# Side-chain swaps in a minibinder against a BD-FAE-like protein

The surface this binder covers is mostly loops, where aromatic side chains and prolines lie among lysines and aspartates. It belongs to a BD-FAE-like domain-containing protein from the PVC group, and the binder is a 78-residue miniprotein. Every structure and binding outcome here comes from computation rather than experiment.

Target sequence: MRPLTCLFALVLASTVAAQQPAKAKPEPTKLSSELTSSLDAHPALVYATYGEREMLLDLWRPKAAGNPLPAIICIHGGGWFKGDRNSMANLAQALAAKGYVTATISYRLSGEAKFPAAIQDCKAAVRFLRANAEKFGILSDSIGVTGLSAGGHLAALLSTSGGVKELEGEGGNADQSSAVQACVAMGAQSDLESARIGELSSKADDPFYRTFLGDSQKKIPQTYALASPRHHLEKTDPPLAFMAGELDDASTHADDARVDLEKLGIPTGLTLIPQAPHAFLGQQKAFDTCVSACDTFFNHHLKKTK

Starting binder: GFTKEFIDDLFEYLELQDEFFVEFDAAETKEEKKEVKKEAKKELKKFREKFEKKYPDYKIKQYHLPGHKPFDEYVEQQ

Structure prediction before any mutation:
Amino acid sequence: MRPLTCLFALVLASTVAAQQPAKAKPEPTKLSSELTSSLDAHPALVYATYGEREMLLDLWRPKAAGNPLPAIICIHGGGWFKGDRNSMANLAQALAAKGYVTATISYRLSGEAKFPAAIQDCKAAVRFLRANAEKFGILSDSIGVTGLSAGGHLAALLSTSGGVKELEGEGGNADQSSAVQACVAMGAQSDLESARIGELSSKADDPFYRTFLGDSQKKIPQTYALASPRHHLEKTDPPLAFMAGELDDASTHADDARVDLEKLGIPTGLTLIPQAPHAFLGQQKAFDTCVSACDTFFNHHLKKTK
Amino acid sequence: GFTKEFIDDLFEYLELQDEFFVEFDAAETKEEKKEVKKEAKKELKKFREKFEKKYPDYKIKQYHLPGHKPFDEYVEQQ
Repeated sequence: MRPLTCLFALVLASTVAAQQPAKAKPEPTKLSSELTSSLDAHPALVYATYGEREMLLDLWRPKAAGNPLPAIICIHGGGWFKGDRNSMANLAQALAAKGYVTATISYRLSGEAKFPAAIQDCKAAVRFLRANAEKFGILSDSIGVTGLSAGGHLAALLSTSGGVKELEGEGGNADQSSAVQACVAMGAQSDLESARIGELSSKADDPFYRTFLGDSQKKIPQTYALASPRHHLEKTDPPLAFMAGELDDASTHADDARVDLEKLGIPTGLTLIPQAPHAFLGQQKAFDTCVSACDTFFNHHLKKTK
Repeated sequence: GFTKEFIDDLFEYLELQDEFFVEFDAAETKEEKKEVKKEAKKELKKFREKFEKKYPDYKIKQYHLPGHKPFDEYVEQQ
């Protein structure tokens, strides 16, 4: 009896509100107690403050490390409208166990503040880590970033928009660079100037692009350009690789951005995760592939010899 | 603007759609794929009807995550 046949047969006659789900859901990813006990955790650190609004991150560091380590910021998805740092906690801990200081961040959601608030928060988190590099044992010139979906977009934008003053924001540690040294963008839109996004954002009830950016691409094209990682590409940008589930839309493959990156001589690539959907970190096999691929990439670009 | 409840309900639909993507792709035979497509059409329609009753000004079928394609579009391309 094949597992798929069993799953199909178990999906019978349930309403959305019923106690019996309509479909079996993937098991959430789990970390061993050995892995989690190997880490020091620093929850709910304030990385930026706007009046009474405090922006929070969680940080992990391997207990056994005696020397400074590269860092990785992990940025959550949720269409810029939903989510928080907790959804990236398992990825961050799995990466920390590979020899990184890792952080998950919450950022201001579209319902609270529109673009550029979220990217300004991401940049403030980089400045916070750099300002506290000695305290947390971070190699201040070796800070990477990753994220999924909307978080993948923010990770890519963070990576490509160094020096764009409008995106820096007011969140503190202004004497520190917000630049990152490597990026893995997962399930991410790299180009919000595309005709496809023009079409999607033209609908008055678009809950994602219009809510995030304030209006349609046609009405505010310069804002869509400013929010596009591809728009900011320049020769001095750090390595930027992409990852996507095989079942996700081809726009997450970043084909045009990768061509541009190759022309600029910036290391790039695409990893497709077999049989994985858009939100693939909830599937154990896809999660493990992501951890391994991220470690390979960040080890190469952040853990430099000599 | 959109309420948290609306966004939560929308994400529940998108999650259900993702589960059917995985099941359809993993099905090994044309008969199994046909059964998954039939069940997906039934369950997604049931969800859409409940959603549109709760939110009569909105058509949930038109929504997808940034960078996500609708299930019906995916299966037509297979």

Each variant is made from the incumbent, the best design so far, and compared with it. Swaps always name binder residues.

## F11Y+T29N

Does F11Y+T29N make a better or a worse binder?

A worse one, by prediction. F11, on helix 1, rests against target G78, K82 and F208, while loop residue T29 has no consistent partner. The variant cannot be placed reliably on the target. Disturbing F11 seems the likelier cause, but the swaps are not tested separately.

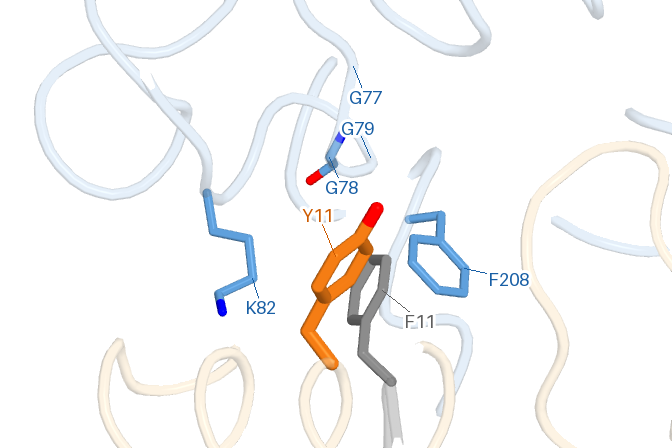
F11Y near target G78, K82 and F208, with the old side chain gray, the new one orange and target residues blue. Dashes in these pictures mark polar contacts in a single prediction; a bond that most other predictions lack is treated as absent in the text.

## D25A

Does D25A improve or worsen binding?

It is predicted to improve it. On helix 1, D25 touches target L247 but lies close to the target's negatively charged E246. Alanine only grazes target L247 and Q275, and the binder repositions. Relief of charge repulsion probably explains the gain, and D25A is carried forward.

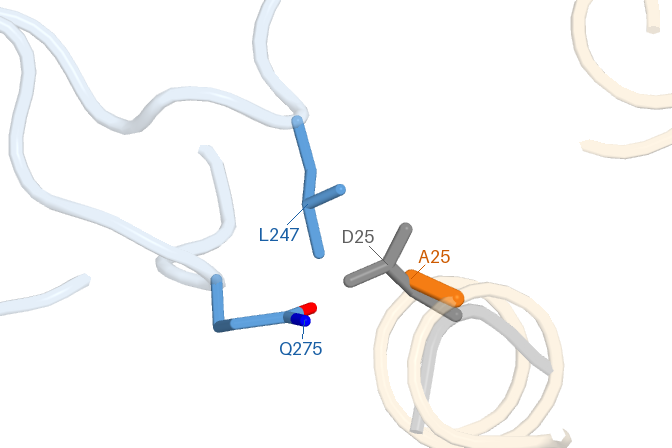
D25A beside target L247 and Q275.

## K69Y

How would K69Y change the interaction?

It would be expected to weaken it. Both side chains at this loop position lie against target D249. The binder moves, and its H64 gains a hydrogen bond to target R196, but that does not compensate. A bulky ring may fit poorly here, and K69 stays.

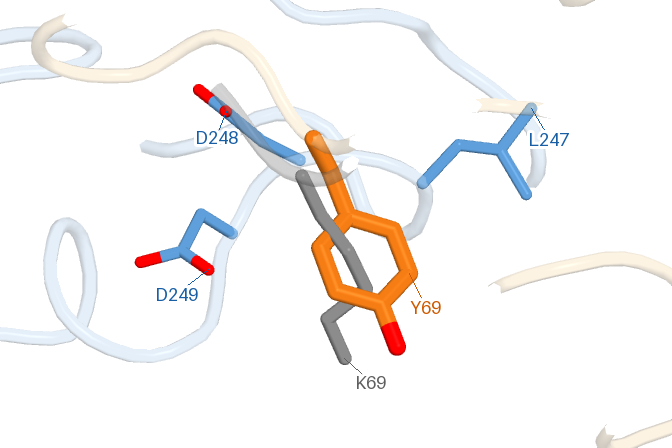
K69Y beside target L247, D248 and D249.

## A26E

Does A26E tend to improve or spoil binding?

It seems to do neither in the model. A26, on helix 1, has no lasting contact, and glutamate just brushes target Q275. The binder shifts and gains a backbone hydrogen bond from its P66 to target H278, without a clear benefit. The incumbent stands.

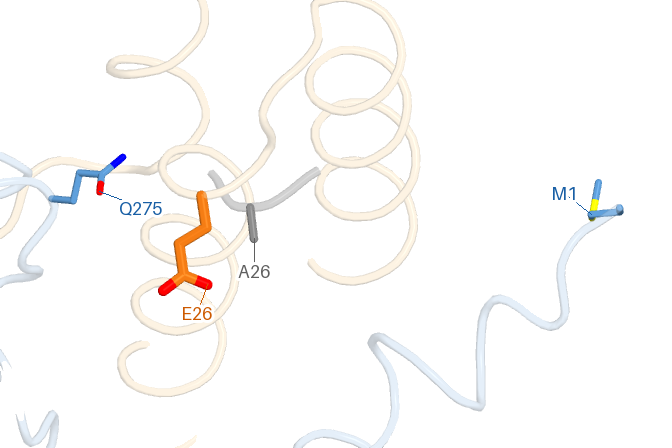
A26E with target M1 and Q275.

## F11M+E32R

Would F11M+E32R hurt how the binder sticks?

Yes, it is predicted to hurt. No trustworthy bound arrangement emerges. E32, on helix 2, has no regular target contact to lose, so suspicion falls on removing the F11 ring from target G78, K82 and F208. Both variants at position 11 suggest a preference for phenylalanine, though neither isolates it.

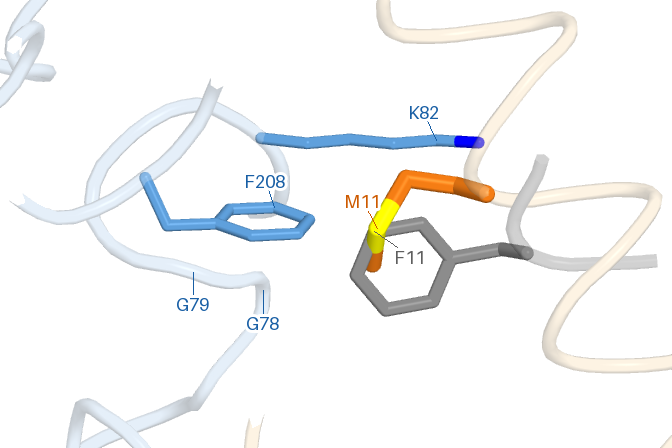
F11M among target G78, G79, K82 and F208.

## L14F

True or false: does L14F make a weaker binder?

False: its predicted binding becomes far stronger. L14, on helix 1, does not reliably reach the target, whereas phenylalanine meets target F208 as the binder resettles. The ring plausibly completes a nonpolar cluster with binder L10, F11 and L65, shielding F208 from water. L14F joins the incumbent.

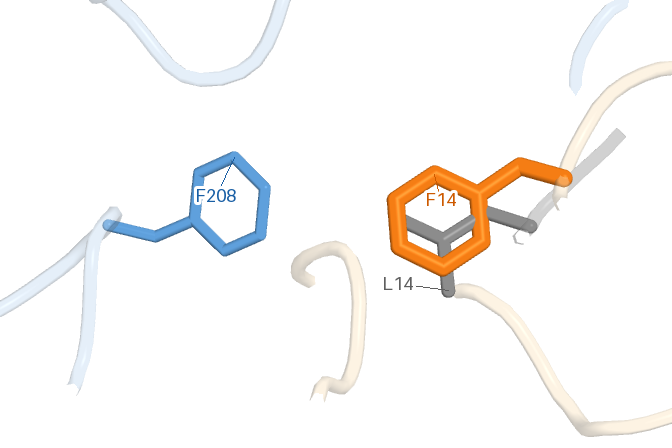
L14F beside target F208.

## P66Y

Is the binder better or worse with P66Y?

Worse, according to the computation. Loop residue P66 nestles against target W80, F208 and Y209. Tyrosine keeps W80 and Y209, reaches target S149, A150, Q189 and H278, and hydrogen-bonds to the A150 backbone. However, it leaves F208, and the displaced binder loses its A25 contact with target Q275 and its Q62 backbone hydrogen bond to target K203. Compact, rigid proline may seat the loop better, and it stays.

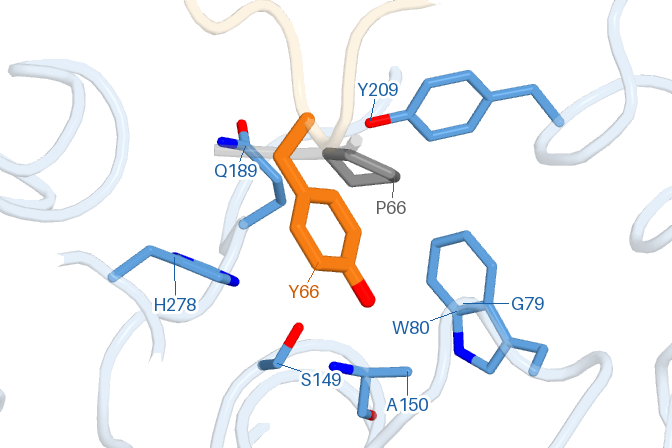
P66Y among target W80, S149, A150, Q189, Y209 and H278.

## K54S

Does K54S improve or worsen binding?

Neither; the prediction looks neutral. This helix 2 position makes no persistent target contact with either side chain. A new contact between binder V22 and target P26 brings no clear advantage, and the swap is set aside.

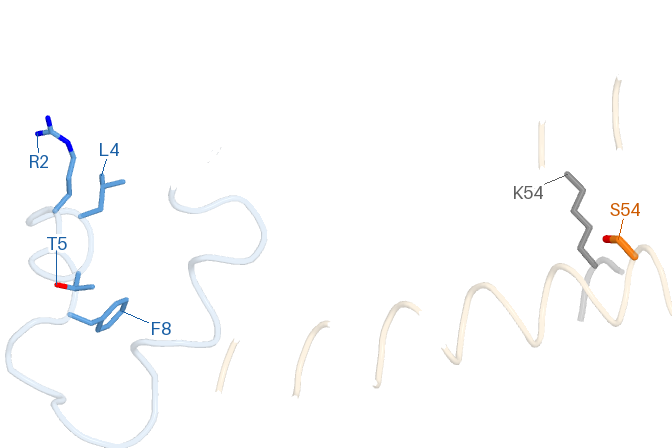
K54S with target R2, L4, T5 and F8.

## D18G

How would D18G change the interaction?

It would weaken it, as modelled. In the incumbent, D18 on helix 1 leans on target P277 and hydrogen-bonds to the backbone of target A279. Glycine loses that bond and scarcely reaches P277, although binder V22 picks up target P26. Lost contact and glycine's tendency to loosen helices may both contribute. D18 stays.

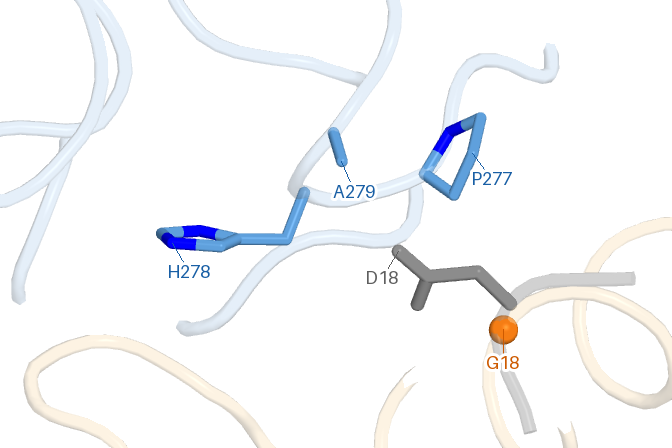
D18G beside target P277, H278 and A279.

## L65Y

Does L65Y tend to improve or spoil binding?

It tends to spoil predicted binding. Loop residue L65 sits against target F208. Tyrosine retains that contact, adds target G79 and H278, and hydrogen-bonds to target S149. These contacts do not explain the decline, though burying a larger, more polar group may carry a cost. Leucine is retained.

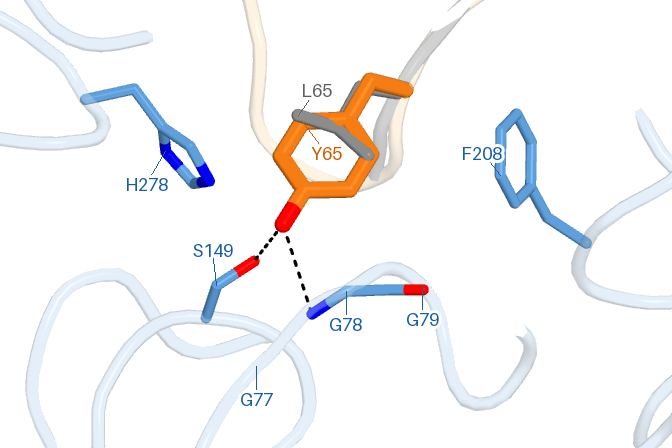
L65Y among target G79, S149, F208 and H278.

## Y63L

Would Y63L hurt how the binder sticks?

No, it is actually predicted to help. Loop residue Y63 touches target D205 and P207 and hydrogen-bonds to D205; leucine simply rests against D205. The binder readjusts, bringing its Y58 onto D205 and its K69 against target D248, with a backbone hydrogen bond there, while its Q62 loses the bond to target K203. The benefit may come from this overall reseating. Y63L is carried forward.

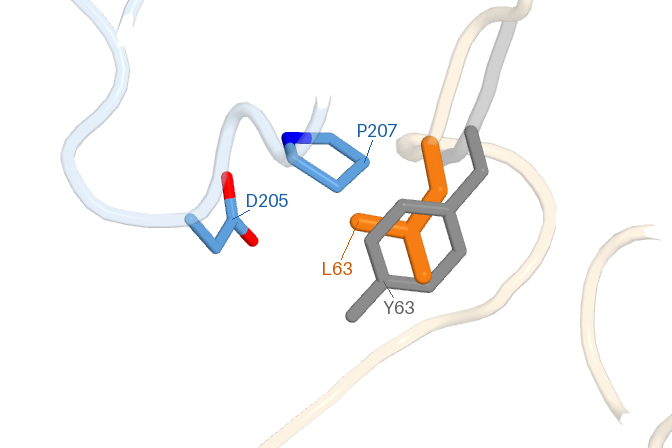
Y63L beside target D205 and P207.

## E35M

True or false: does E35M make a weaker binder?

False; computed binding barely shifts. Neither glutamate nor methionine engages the target consistently from this helix 2 position, so the incumbent is unchanged.

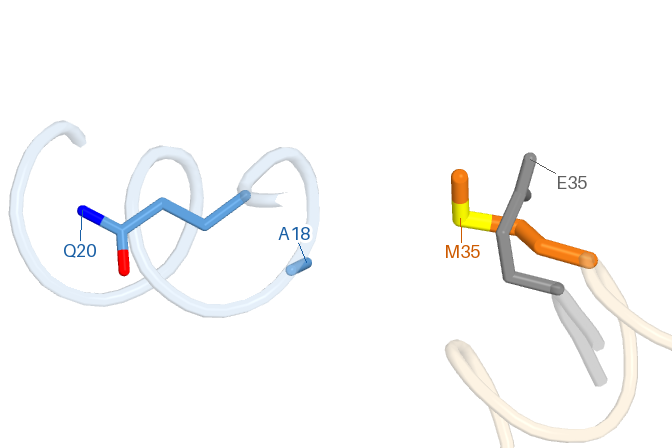
E35M with target A18 and Q20.

## F21A+K69L

Does F21A+K69L make a better or a worse binder?

A better one, by prediction. On helix 1, alanine keeps only a trace of F21's contact with target L247. In the loop, leucine stays against target D248 and D249 but loses K69's backbone hydrogen bond to D248.

Elsewhere, binder V22 and A25 close in on L247, and binder I7 reaches target F208. Binder D18 gives up its bond to target A279, and A25 its packing against target Q275. Removing the ring may let the helix settle more snugly, but neither swap can be credited alone. Both enter the incumbent.

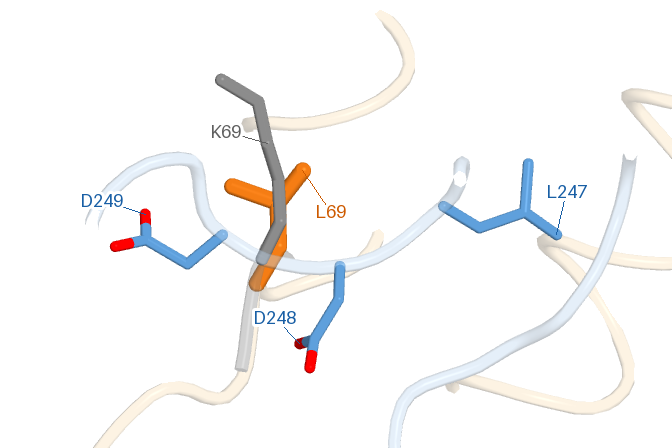
K69L beside target L247, D248 and D249.

## V22I

Does V22I improve or worsen binding?

Neither; it looks neutral in the model. V22, on helix 1, touches target P26, L247 and P277, and isoleucine keeps the latter two. Either branched nonpolar side chain appears adequate, and valine stays.

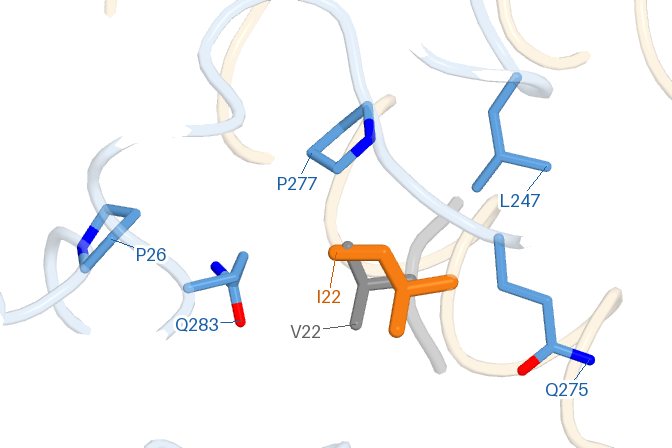
V22I among target P26, L247 and P277.

## Y74F

How would Y74F change the interaction?

It likely would not change its predicted strength. Either ring on helix 3 lies against target L247, suggesting that the hydroxyl is dispensable. The backbone hydrogen bond between binder G67 and target D249 disappears without an evident penalty. The incumbent keeps Y74.

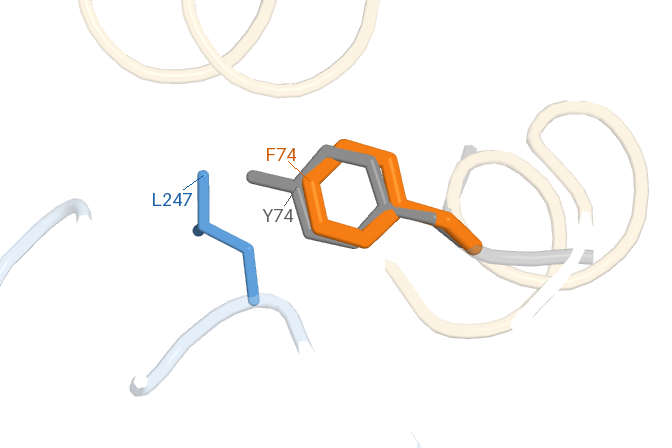
Y74F beside target L247.

## D8N

Does D8N tend to improve or spoil binding?

It is expected to do neither. D8, on helix 1, forms a salt bridge with target K82, and asparagine substitutes a hydrogen bond. A neutral polar partner seems sufficient, but the swap is not adopted.

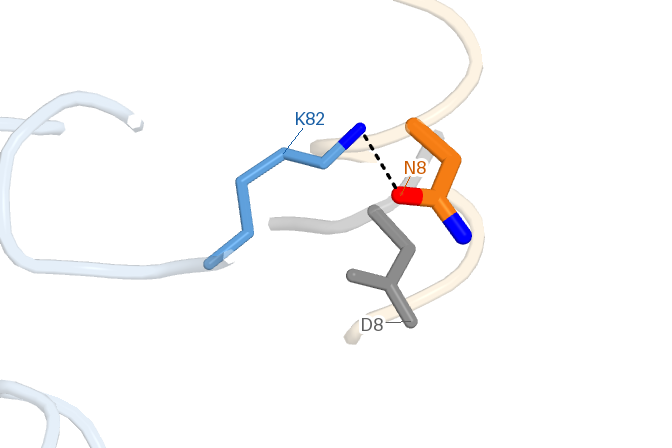
D8N beside target K82.

## What the target wants from a binder

The best design overall carries L14F+F21A+D25A+Y63L+K69L. Its predicted binding is far better than the start's, and its interface is modelled with confidence.

Its sequence: GFTKEFIDDLFEYFELQDEFAVEFAAAETKEEKKEVKKEAKKELKKFREKFEKKYPDYKIKQLHLPGHLPFDEYVEQQ

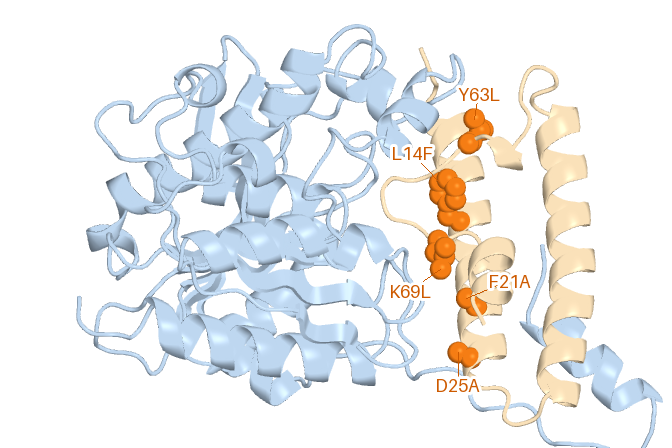
The whole final complex, with the target pale blue, the binder pale orange and side chains that differ from the start as orange spheres.

The predictions favor a nonpolar enclosure around target F208, built from binder I7, L10, F11, F14, L65 and P66. Phenylalanine at 14 gives the standout gain, and phenylalanine at 11 appears worth preserving. Leucine at 65 and proline at 66 both outperform tyrosine, despite its extra contacts.

Around target L247 and P277, they favor alanine at binder position 25, valine or isoleucine at 22, an aromatic ring at 74, and aspartate over glycine at 18. Leucine suits binder position 63 beside target D205, while alanine at 21 and leucine at 69 are supported only as a pair. Target K82 accepts either aspartate or asparagine at binder position 8.

The predictions argue against a negative charge at binder position 25, near target E246, and against tyrosine at 65, 66 or 69. The swaps at binder positions 26, 35 and 54, which make little or no target contact, offer no clear gain.